# Nanobody edits against a helical face of a Streptomyces DUF5133 protein

The site on this Streptomyces DUF5133 domain-containing protein posed a problem of mixed chemistry. Along a mostly helical surface, acidic and basic side chains lay beside a tyrosine and small nonpolar residues. A binder had to cover the nonpolar parts while offering partners to any polar groups it cut off from water.

Target sequence: MLMPNETVITDVLRSYRVQESRMLRDPSDPESRARFQDAAYTLCVLMGRRTPLEAARLAERHLAALRDREGHATTTGEDIVQEPARS

The binder was a 125-residue nanobody (VHH), starting from: EVQLVESGGGLVQPGGSLRLSCAASGFDFSFYIMSWVRQAPGKGLEWVATILAFTGITYYVDSVKGRFTISRDNAKKSLYLQMNSLRAEDTAVYYCARGPGVGLAGLGFSALDHRGQGTLVTVSS

The two are predicted to dock like this:
């Protein structure tokens, strides 16, 4: 297993962003901080990074790359026939 | 002061089971991610398992998946490790540790700073 699927990355990144927002609204609340720490750790483990910032950036890049591949994949069907060597 | 006291180690045959316990005091246990780490004779510290504080999501090193179960009881301020199907390579001193498991650091640094004296598990045929 090299990288989790898009759905898992999206859900974990979204949870991280939600808990970050809640913690920032009430930073003195120990429960909000603990929930943020859980979400941050989950994201770090999922993405194989030591900091939530790096993990979030890697998650975002991975999701962007998947969207590009889906767009590119829809155009590759017409190239099934081999390209003759003109050169 | 933060205290973690492990218990439940012992001598067991391959294929056997043990349950380790860790009693925590001196901090708000329910708000902390908790881990088990181990040190085999002559080896460095190895991360074994982690349990999150709120979600209760668990993570394991591949070599123990399906055999070990980490759990916690926040009311009793206790952490547990149920070890089944024990193998000789599981022989180690097991430590209860406060904080996340070994991520990219791979050293379990937080575990060294906030761990007890450990409990010895010996798996011998």
């Amino acid at each position: 297993m090299l990288m989790p699927n898009e759905t898992v990355i999206t859900d974990v990144l979204r949870s991280y962003r939600v808990q970050e927002s809640r913690m920032l609204r009430d930073p003195s609340d120990p429960e909000s901080r603990a929930r943020f720490q859980d979400a941050a750790y989950t994201l770090c483990v999922l993405m194989g990074r030591r900091t939530p910032l790096e993990a979030a950036r890697l998650a975002e890049r991975h999701l962007a790359a998947l969207r590009d591949r889906e767009g590119h994949a829809t155009t590759t069907g017409e190239d099934i026939v081999q390209e003759p060597a003109r050169s | 002061e933060v205290q973690l006291v492990e218990s439940g180690g012992g001598l067991v045959q391959p294929g056997g089971s043990l349950r380790l316990s860790c009693a925590a005091s001196g901090f708000d246990f329910s708000f902390y991610i908790m881990s088990w780490v181990r040190q085999a004779p002559g080896k460095g510290l190895e991360w074994v398992a982690t349990i999150l504080a709120f979600t209760g999501i668990t993570y394991y090193v591949d070599s123990v998946k399906g055999r070990f179960t980490i759990s916690r009881d926040n009311a009793k301020k206790s952490l547990y490790l149920q070890m089944n199907s024990l193998r000789a390579e599981d022989t180690a001193v097991y430590y209860c540790a406060r904080g996340p498991g070994v991520g990219l650091a791979g050293l379990g640094f937080s575990a060294l700073d906030h761990r007890g004296q450990g409990t010895l598990v010996t798996v011998s045929s």

All complexes described here were modelled and all binding outcomes predicted from them, with nothing measured. Residues are numbered sequentially along each chain, not by an antibody scheme. Each round edited the incumbent, meaning the best binder up to that point.

At the start, the binder's Ile33 in CDR1, Thr50, Leu52 and Tyr59 in CDR2, and Pro100 and Gly101 in CDR3 surrounded target Tyr41. Binder residues 53 to 55 hydrogen-bonded to target Asp38.

## The base of CDR3 and target Tyr41

Round 1 made Gly99→Met in CDR3, where the glycine had no lasting contact with the target. The binder with this edit was predicted to outbind the starting design, and it became the incumbent.

Met99 lay against target Tyr41 in a shifted pose, with binder Phe109 also reaching that ring and Pro100 leaving it. A flexible nonpolar side chain probably covered aromatic surface that glycine could not.

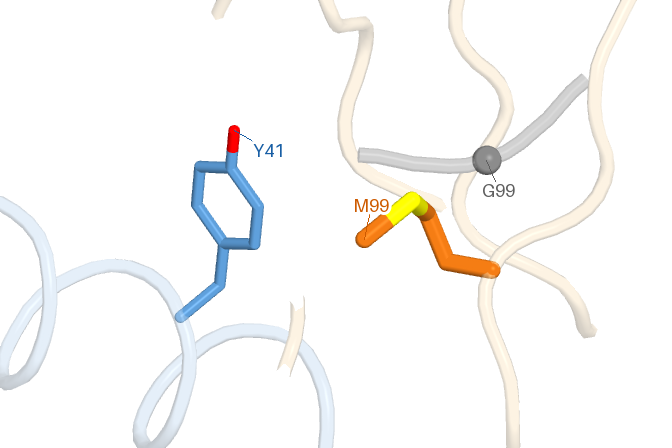
Gly99→Met beside target Tyr41, with the old side chain in gray, the new one in orange and target residues in blue. These views use one predicted model apiece and draw its polar contacts as dashes; the text follows the consensus of the predictions, so the two can differ.

## CDR1, CDR2 and CDR3 along the target helix

Round 2 combined Phe31→Ile + Leu52→Arg. In CDR1, Phe31 had rested on target Pro30 and Ala34, while Leu52 had touched target Asp38 and Tyr41. Given these edits, the variant was expected to fall far short of the incumbent in binding. It could not be placed reliably on the target. Arginine may have fitted poorly despite the nearby acid, but the effects of the two edits could not be separated.

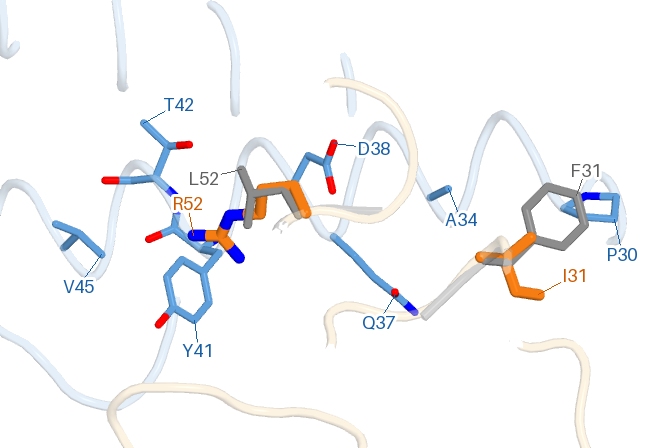
Phe31→Ile + Leu52→Arg, laid onto the earlier pose near target Pro30, Ala34, Asp38 and Tyr41.

Round 3 tried Ala53→Lys in CDR2, where the alanine's backbone had hydrogen-bonded to target Asp38. The edit sharply lowered predicted affinity. No dependable pose emerged, though the result suggested that this turn had little room for a long side chain, even one opposite in charge to the aspartate.

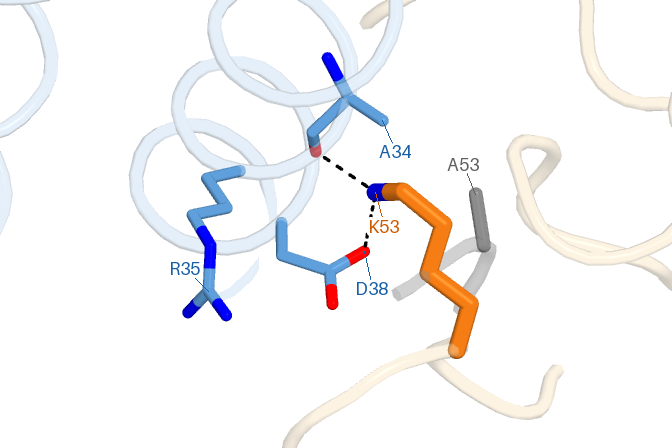
Ala53→Lys with target Ala34, Arg35 and Asp38.

Round 4 paired Phe54→Arg + Val102→Tyr. In CDR2, Phe54 had lain against target Glu31 and Arg35, its backbone bonded to Asp38. In CDR3, Val102 had touched target Phe36. So edited, the binder was predicted to bind far more readily, and both edits were carried forward.

In a shifted pose, Arg54 formed a salt bridge with target Glu31, packed against Ala34 and Arg35, and kept the backbone bond. Tyr102 only grazed target Phe36 and Gln37. The salt bridge seemed the likelier source of the gain, despite the like charge of target Arg35 close by, but this round isolated neither edit.

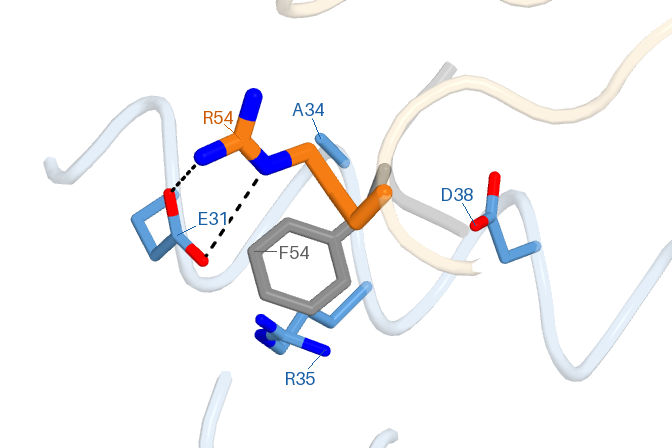
Phe54→Arg with target Glu31, Ala34, Arg35 and Asp38.

Round 5 introduced Ala53→Leu + Gly103→Ala. Ala53 had offered its backbone to target Asp38, and Gly103 in CDR3 had no settled partner. The predicted outcome was a large loss of binding.

Leu53 kept the backbone bond and reached target Ala34 and Gln37, but binder Arg54 drew away from target Arg35. Ala103 stayed off the target. Crowding at position 53 would agree with the lysine result, although restricting the loop at 103 could also have mattered.

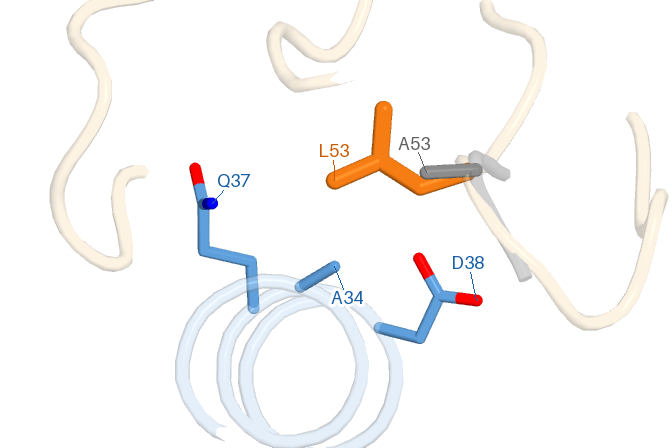
Ala53→Leu with target Ala34, Gln37 and Asp38.

Round 6 made Phe31→Gly + Tyr102→Gly. Phe31 had covered target Pro30, Glu31 and Ala34, whereas Tyr102 had only brushed target Phe36 and Gln37. The binder with both glycines was predicted to underperform the incumbent by a wide margin.

Gly31 made only faint contact and Gly102 none that persisted. Binder Asp28, Tyr32 and Ala53 picked up contacts around the vacated patch, apparently a poor substitute for the phenyl ring. Added flexibility in either loop may have contributed.

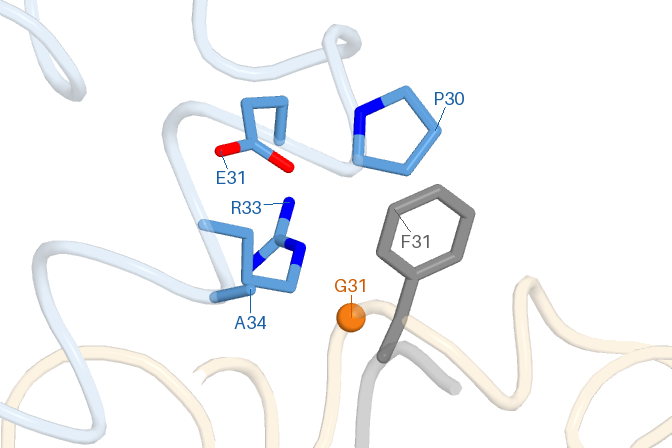
Phe31→Gly with target Pro30, Glu31, Arg33 and Ala34.

Round 7 tested Leu52→Phe, changing the side chain that sat against target Asp38 and Tyr41. The variant was expected to fall well short of the incumbent in binding, and its position on the target was uncertain. Taken with the arginine variant, this suggested that leucine's size and branched shape mattered, beyond its being nonpolar.

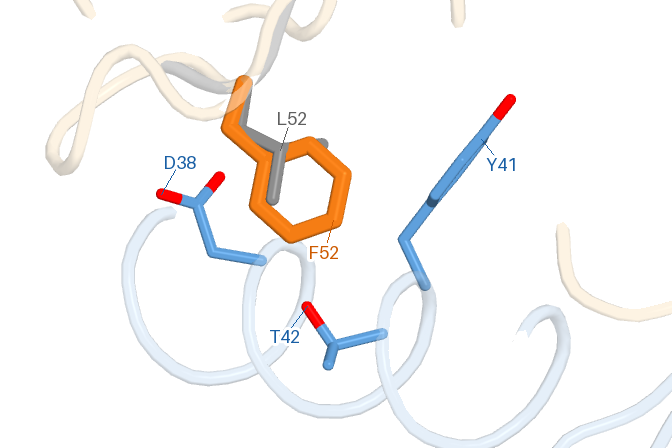
Leu52→Phe, laid onto the earlier pose beside target Asp38, Tyr41 and Thr42.

## CDR3, CDR1 and the surface around target Gln37

Round 8 made Gly101→Leu in CDR3, at a glycine that by then had no steady partner on the target. The edit raised predicted affinity, and this variant became the incumbent.

Leu101 settled on target Pro30, Arg33 and Ala34 as the pose shifted. The backbones of binder Pro100 and Gly103 gained hydrogen bonds to target Gln37, and binder Tyr102 gained one to the backbone of target Ser28. The leucine probably anchored the loop on a nonpolar patch, bringing its neighbours within bonding distance.

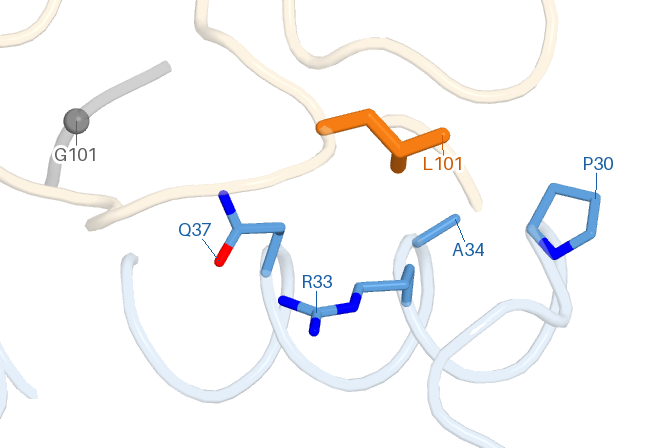
Gly101→Leu near target Pro30, Arg33, Ala34 and Gln37, with the old binder laid onto the new pose.

Round 9 combined Gly103→Ser + Leu107→Thr in CDR3. Gly103 had bonded to target Gln37. Leu107 had nestled against target Tyr41, Cys44, Val45 and Arg50, sharing a backbone-to-backbone hydrogen bond with that arginine. With these edits, the binder was predicted to bind less readily.

The pose moved, Ser103 held no stable contact, and Thr107 merely skimmed target Thr51. Binder Leu101 also left its patch. A short polar residue probably suited the surface under position 107 poorly, though the serine may have shared responsibility.

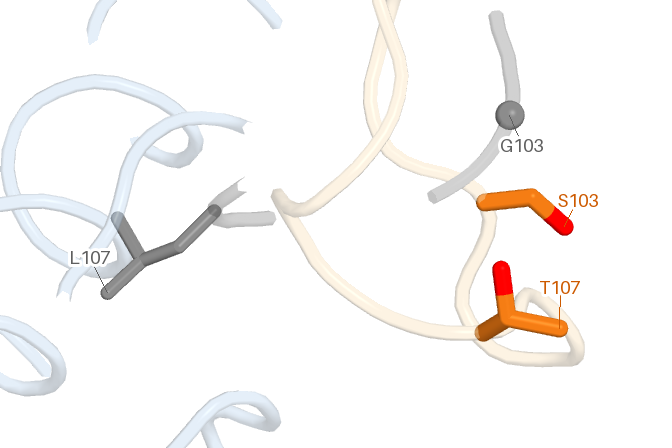
Gly103→Ser + Leu107→Thr, with the old binder laid onto the new pose and no target residue near enough to draw.

Round 10 tried Ile33→Val in CDR1, where isoleucine had touched target Gln37 and Tyr41. The computed outcome was a large loss of binding.

Valine touched the same residues, but the pose shifted. Binder Leu101 lost target Pro30 and Ala34, and binder Tyr102 lost its bond to target Ser28. Isoleucine's extra carbon may have set a spacing on which CDR3 depended.

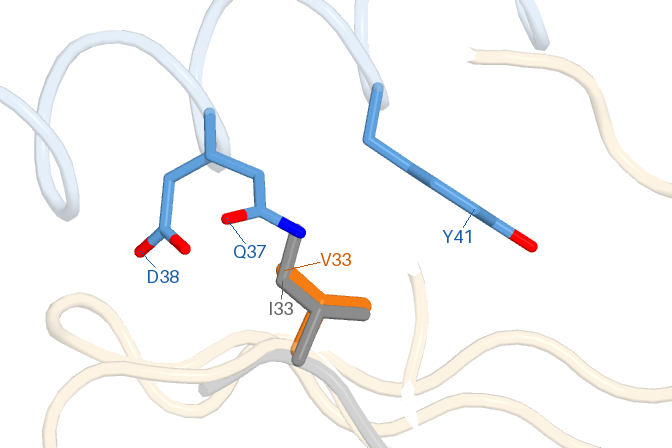
Ile33→Val with target Gln37, Asp38 and Tyr41.

Round 11 made Pro100→Ser, at a CDR3 residue whose backbone had bonded to target Gln37. The binder with serine was predicted to match the incumbent, which stayed in place.

Ser100 kept that bond, suggesting that the proline ring was dispensable. Nearby contacts were traded: binder Leu101 replaced Gly103 as a backbone partner of target Gln37, and binder Ala105 moved from that glutamine to target Pro52.

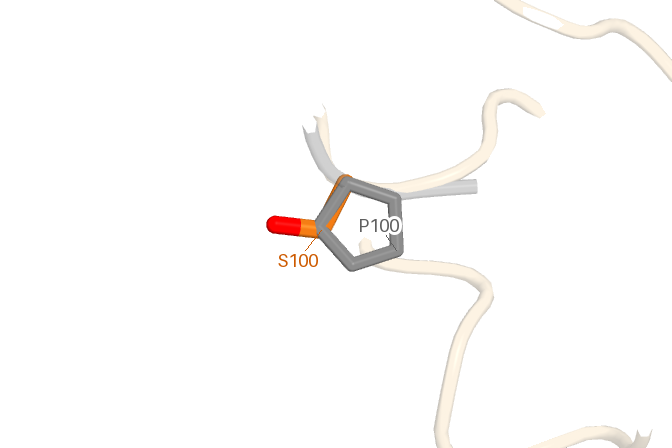
Pro100→Ser, with no target residue close enough to be shown.

Round 12 tested Leu101→Gln, where leucine had covered target Pro30, Arg33 and Ala34. Given this edit, the variant was expected to fall short of the incumbent in binding.

Gln101 turned to target Gln37 instead, packing against it and bonding through its backbone, while binder Tyr102 and Gly103 lost their hydrogen bonds. Since leucine outranked both glycine and glutamine, the patch appeared to favor nonpolar bulk.

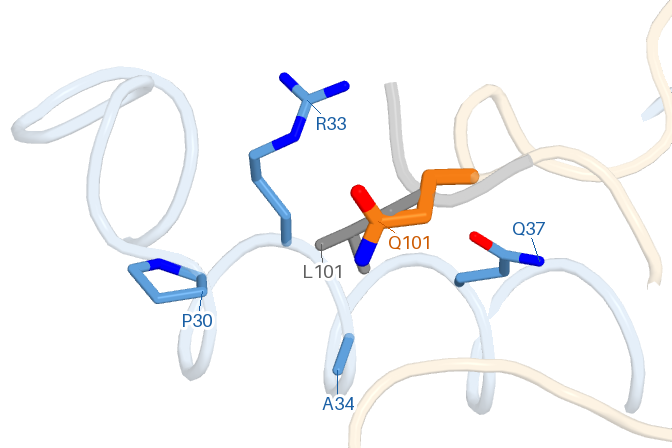
Leu101→Gln with target Pro30, Arg33, Ala34 and Gln37.

## The CDR2 hydroxyl groups

Round 13 introduced Thr50→Glu. The threonine had both packed against target Tyr41 and hydrogen-bonded to it. The edit greatly lowered predicted affinity and left no trustworthy pose. A longer, charged side chain would plausibly have been costly to bury beside the ring.

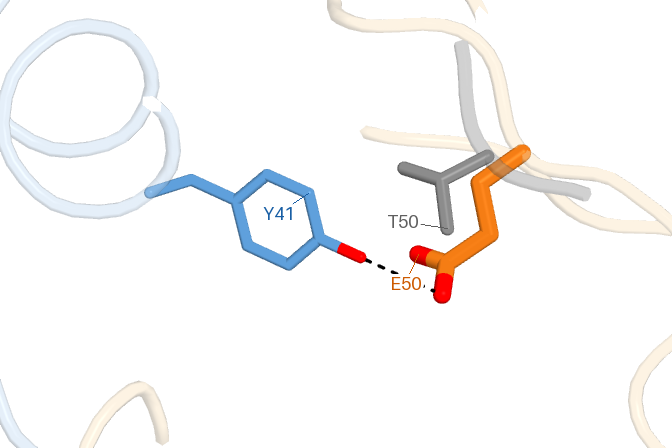
Thr50→Glu beside target Tyr41.

Round 14 made Thr55→Ser, where threonine had bonded to target Asp38 through both backbone and side chain. The edited binder was predicted to bind as before, and the incumbent kept Thr55. Serine preserved both bonds, so the threonine's methyl group seemed to add little.

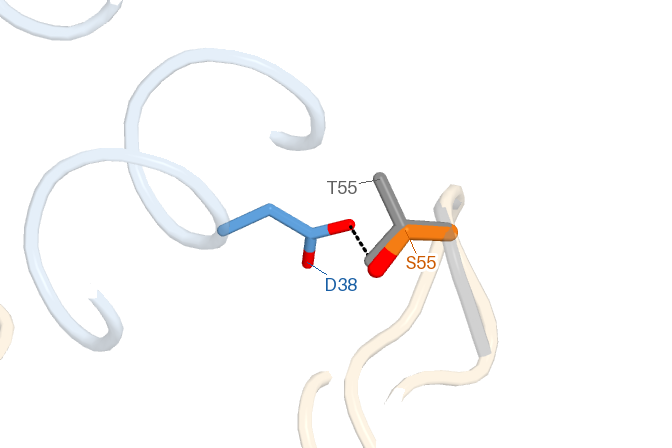
Thr55→Ser beside target Asp38.

## The flanks at target Arg50 and Glu31

Round 15 paired Ala105→Leu + Leu107→Asp in CDR3. Ala105 had touched target Gln37, and Leu107 had occupied the surface formed by target Tyr41, Cys44, Val45 and Arg50. The predicted outcome was a loss of binding.

In a shifted pose, Leu105 found no lasting partner and Asp107 scarcely reached target Thr51. As in round 9, a polar replacement at 107 came with the loss of both packing and backbone pairing. This pointed to a preference for leucine, although neither round changed it alone.

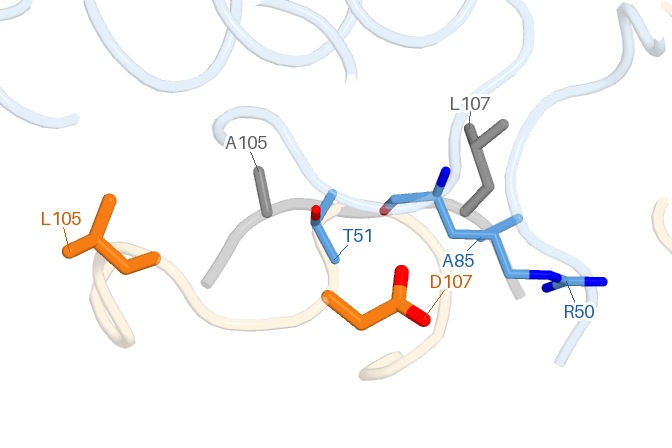
Ala105→Leu + Leu107→Asp near target Arg50, Thr51 and Ala85, with the old binder laid onto the new pose.

Round 16 tried Arg54→Gln. The arginine had formed a salt bridge with target Glu31, lain along Ala34 and Arg35, and bonded through its backbone to Asp38. The binder with glutamine was predicted to underperform the incumbent severely.

Gln54 retained the packing and backbone bond but lacked the salt bridge, and binder Leu101 and Tyr102 lost contacts as the pose moved. This single edit supported the inference from round 4 that positive charge mattered here.

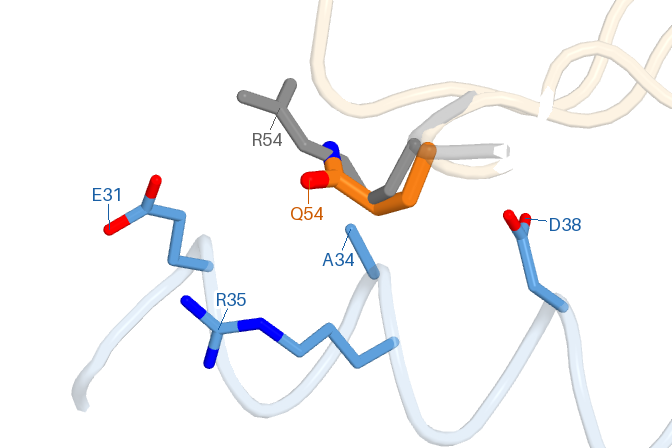
Arg54→Gln with target Glu31, Ala34, Arg35 and Asp38.

## Side chains facing target Tyr41 and Ser28

Round 17 made Thr50→Phe, replacing the CDR2 residue that touched and hydrogen-bonded to target Tyr41. The variant was expected to fall far below the incumbent in binding.

The binder adopted a different pose, with Phe50 against target Val8 and Thr42. Both phenylalanine and glutamate are larger than threonine and lack its hydroxyl, so either feature could have explained the results at this position.

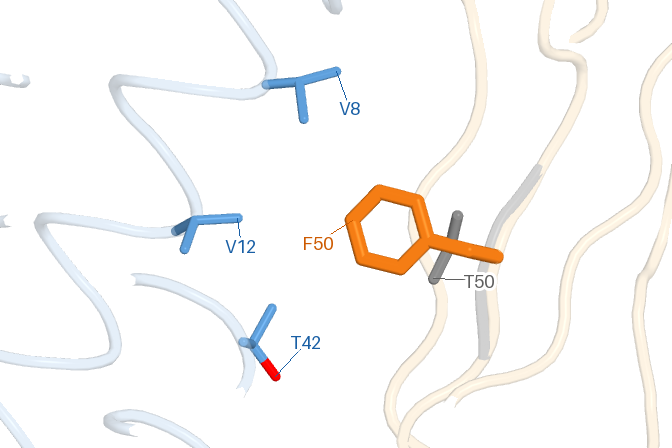
Thr50→Phe near target Val8, Val12 and Thr42, with the old binder laid onto the new pose.

Round 18 tested Ile33→Arg, at the CDR1 residue lying against target Gln37 and Tyr41. The edit cut predicted affinity steeply.

The new arginine kept contact with target Tyr41 but not Gln37, and binder Thr50 and Pro100 lost their respective hydrogen bonds to those residues. Alongside valine, this suggested a closely fitted space that suited neither a smaller side chain nor a long, charged one.

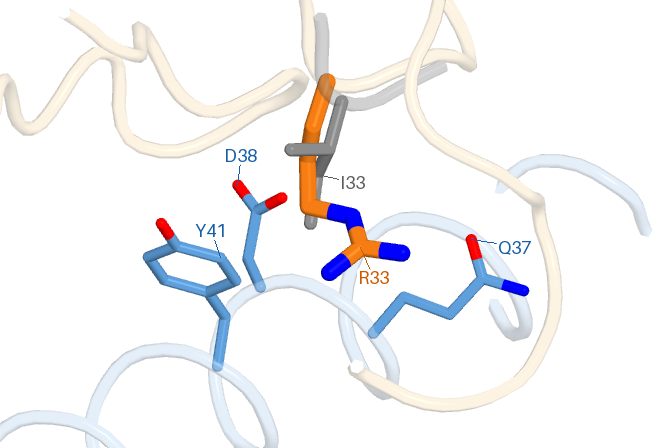
Ile33→Arg with target Gln37, Asp38 and Tyr41.

Round 19 made Tyr102→Gly in CDR3. The tyrosine had bonded to the backbone of target Ser28 and leaned on target Arg33. With this edit, the binder was predicted to bind less readily.

Gly102 only brushed target Arg33 and Gln37, and binder Leu101 slipped off target Pro30. The tyrosine, which had hardly touched the target in round 4, appeared useful in the pose that came with Leu101.

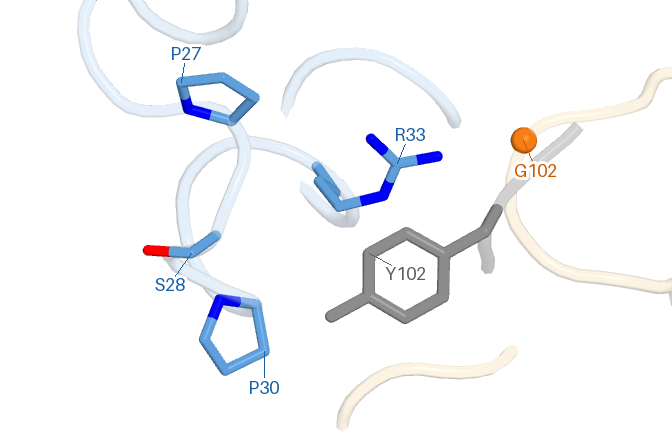
Tyr102→Gly with target Pro27, Ser28, Pro30 and Arg33.

## The whole interface

The best design was the incumbent from round 8, carrying Phe54→Arg + Gly99→Met + Gly101→Leu + Val102→Tyr. It was predicted to bind far better than the starting design, and its interface was modelled with confidence.

Final sequence: EVQLVESGGGLVQPGGSLRLSCAASGFDFSFYIMSWVRQAPGKGLEWVATILARTGITYYVDSVKGRFTISRDNAKKSLYLQMNSLRAEDTAVYYCARMPLYGLAGLGFSALDHRGQGTLVTVSS

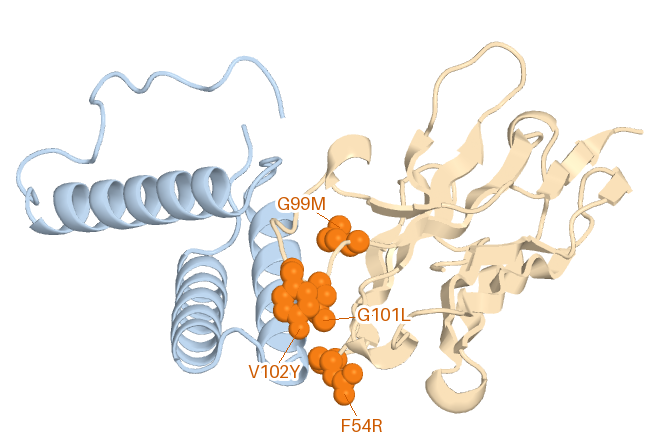
The final complex, with the target in pale blue, the binder in pale orange and the side chains that differ from the start as orange spheres.

The predictions favored a closely fitted, largely nonpolar surround for target Tyr41, built from binder Ile33, Thr50, Leu52 and Met99. Binder Leu107 and Tyr59 belonged to it too, though the first was edited only in pairs and the second never. At target Asp38, they favored backbone bonds from binder residues 53 to 55, with a small residue at 53 and either threonine or serine at 55. Binder position 54 did best with a positive charge facing target Glu31.

Over target Pro30 and Ala34, the predictions favored nonpolar bulk from binder Leu101 and probably Phe31, with Tyr102 reaching the target backbone at Ser28. Binder position 100 accepted proline or serine. The changes they disfavored were enlarging binder positions 50, 52 or 53, shortening or charging 33, neutralizing 54, removing the ring at 102, and placing polar residues at 101 or, less certainly, 107.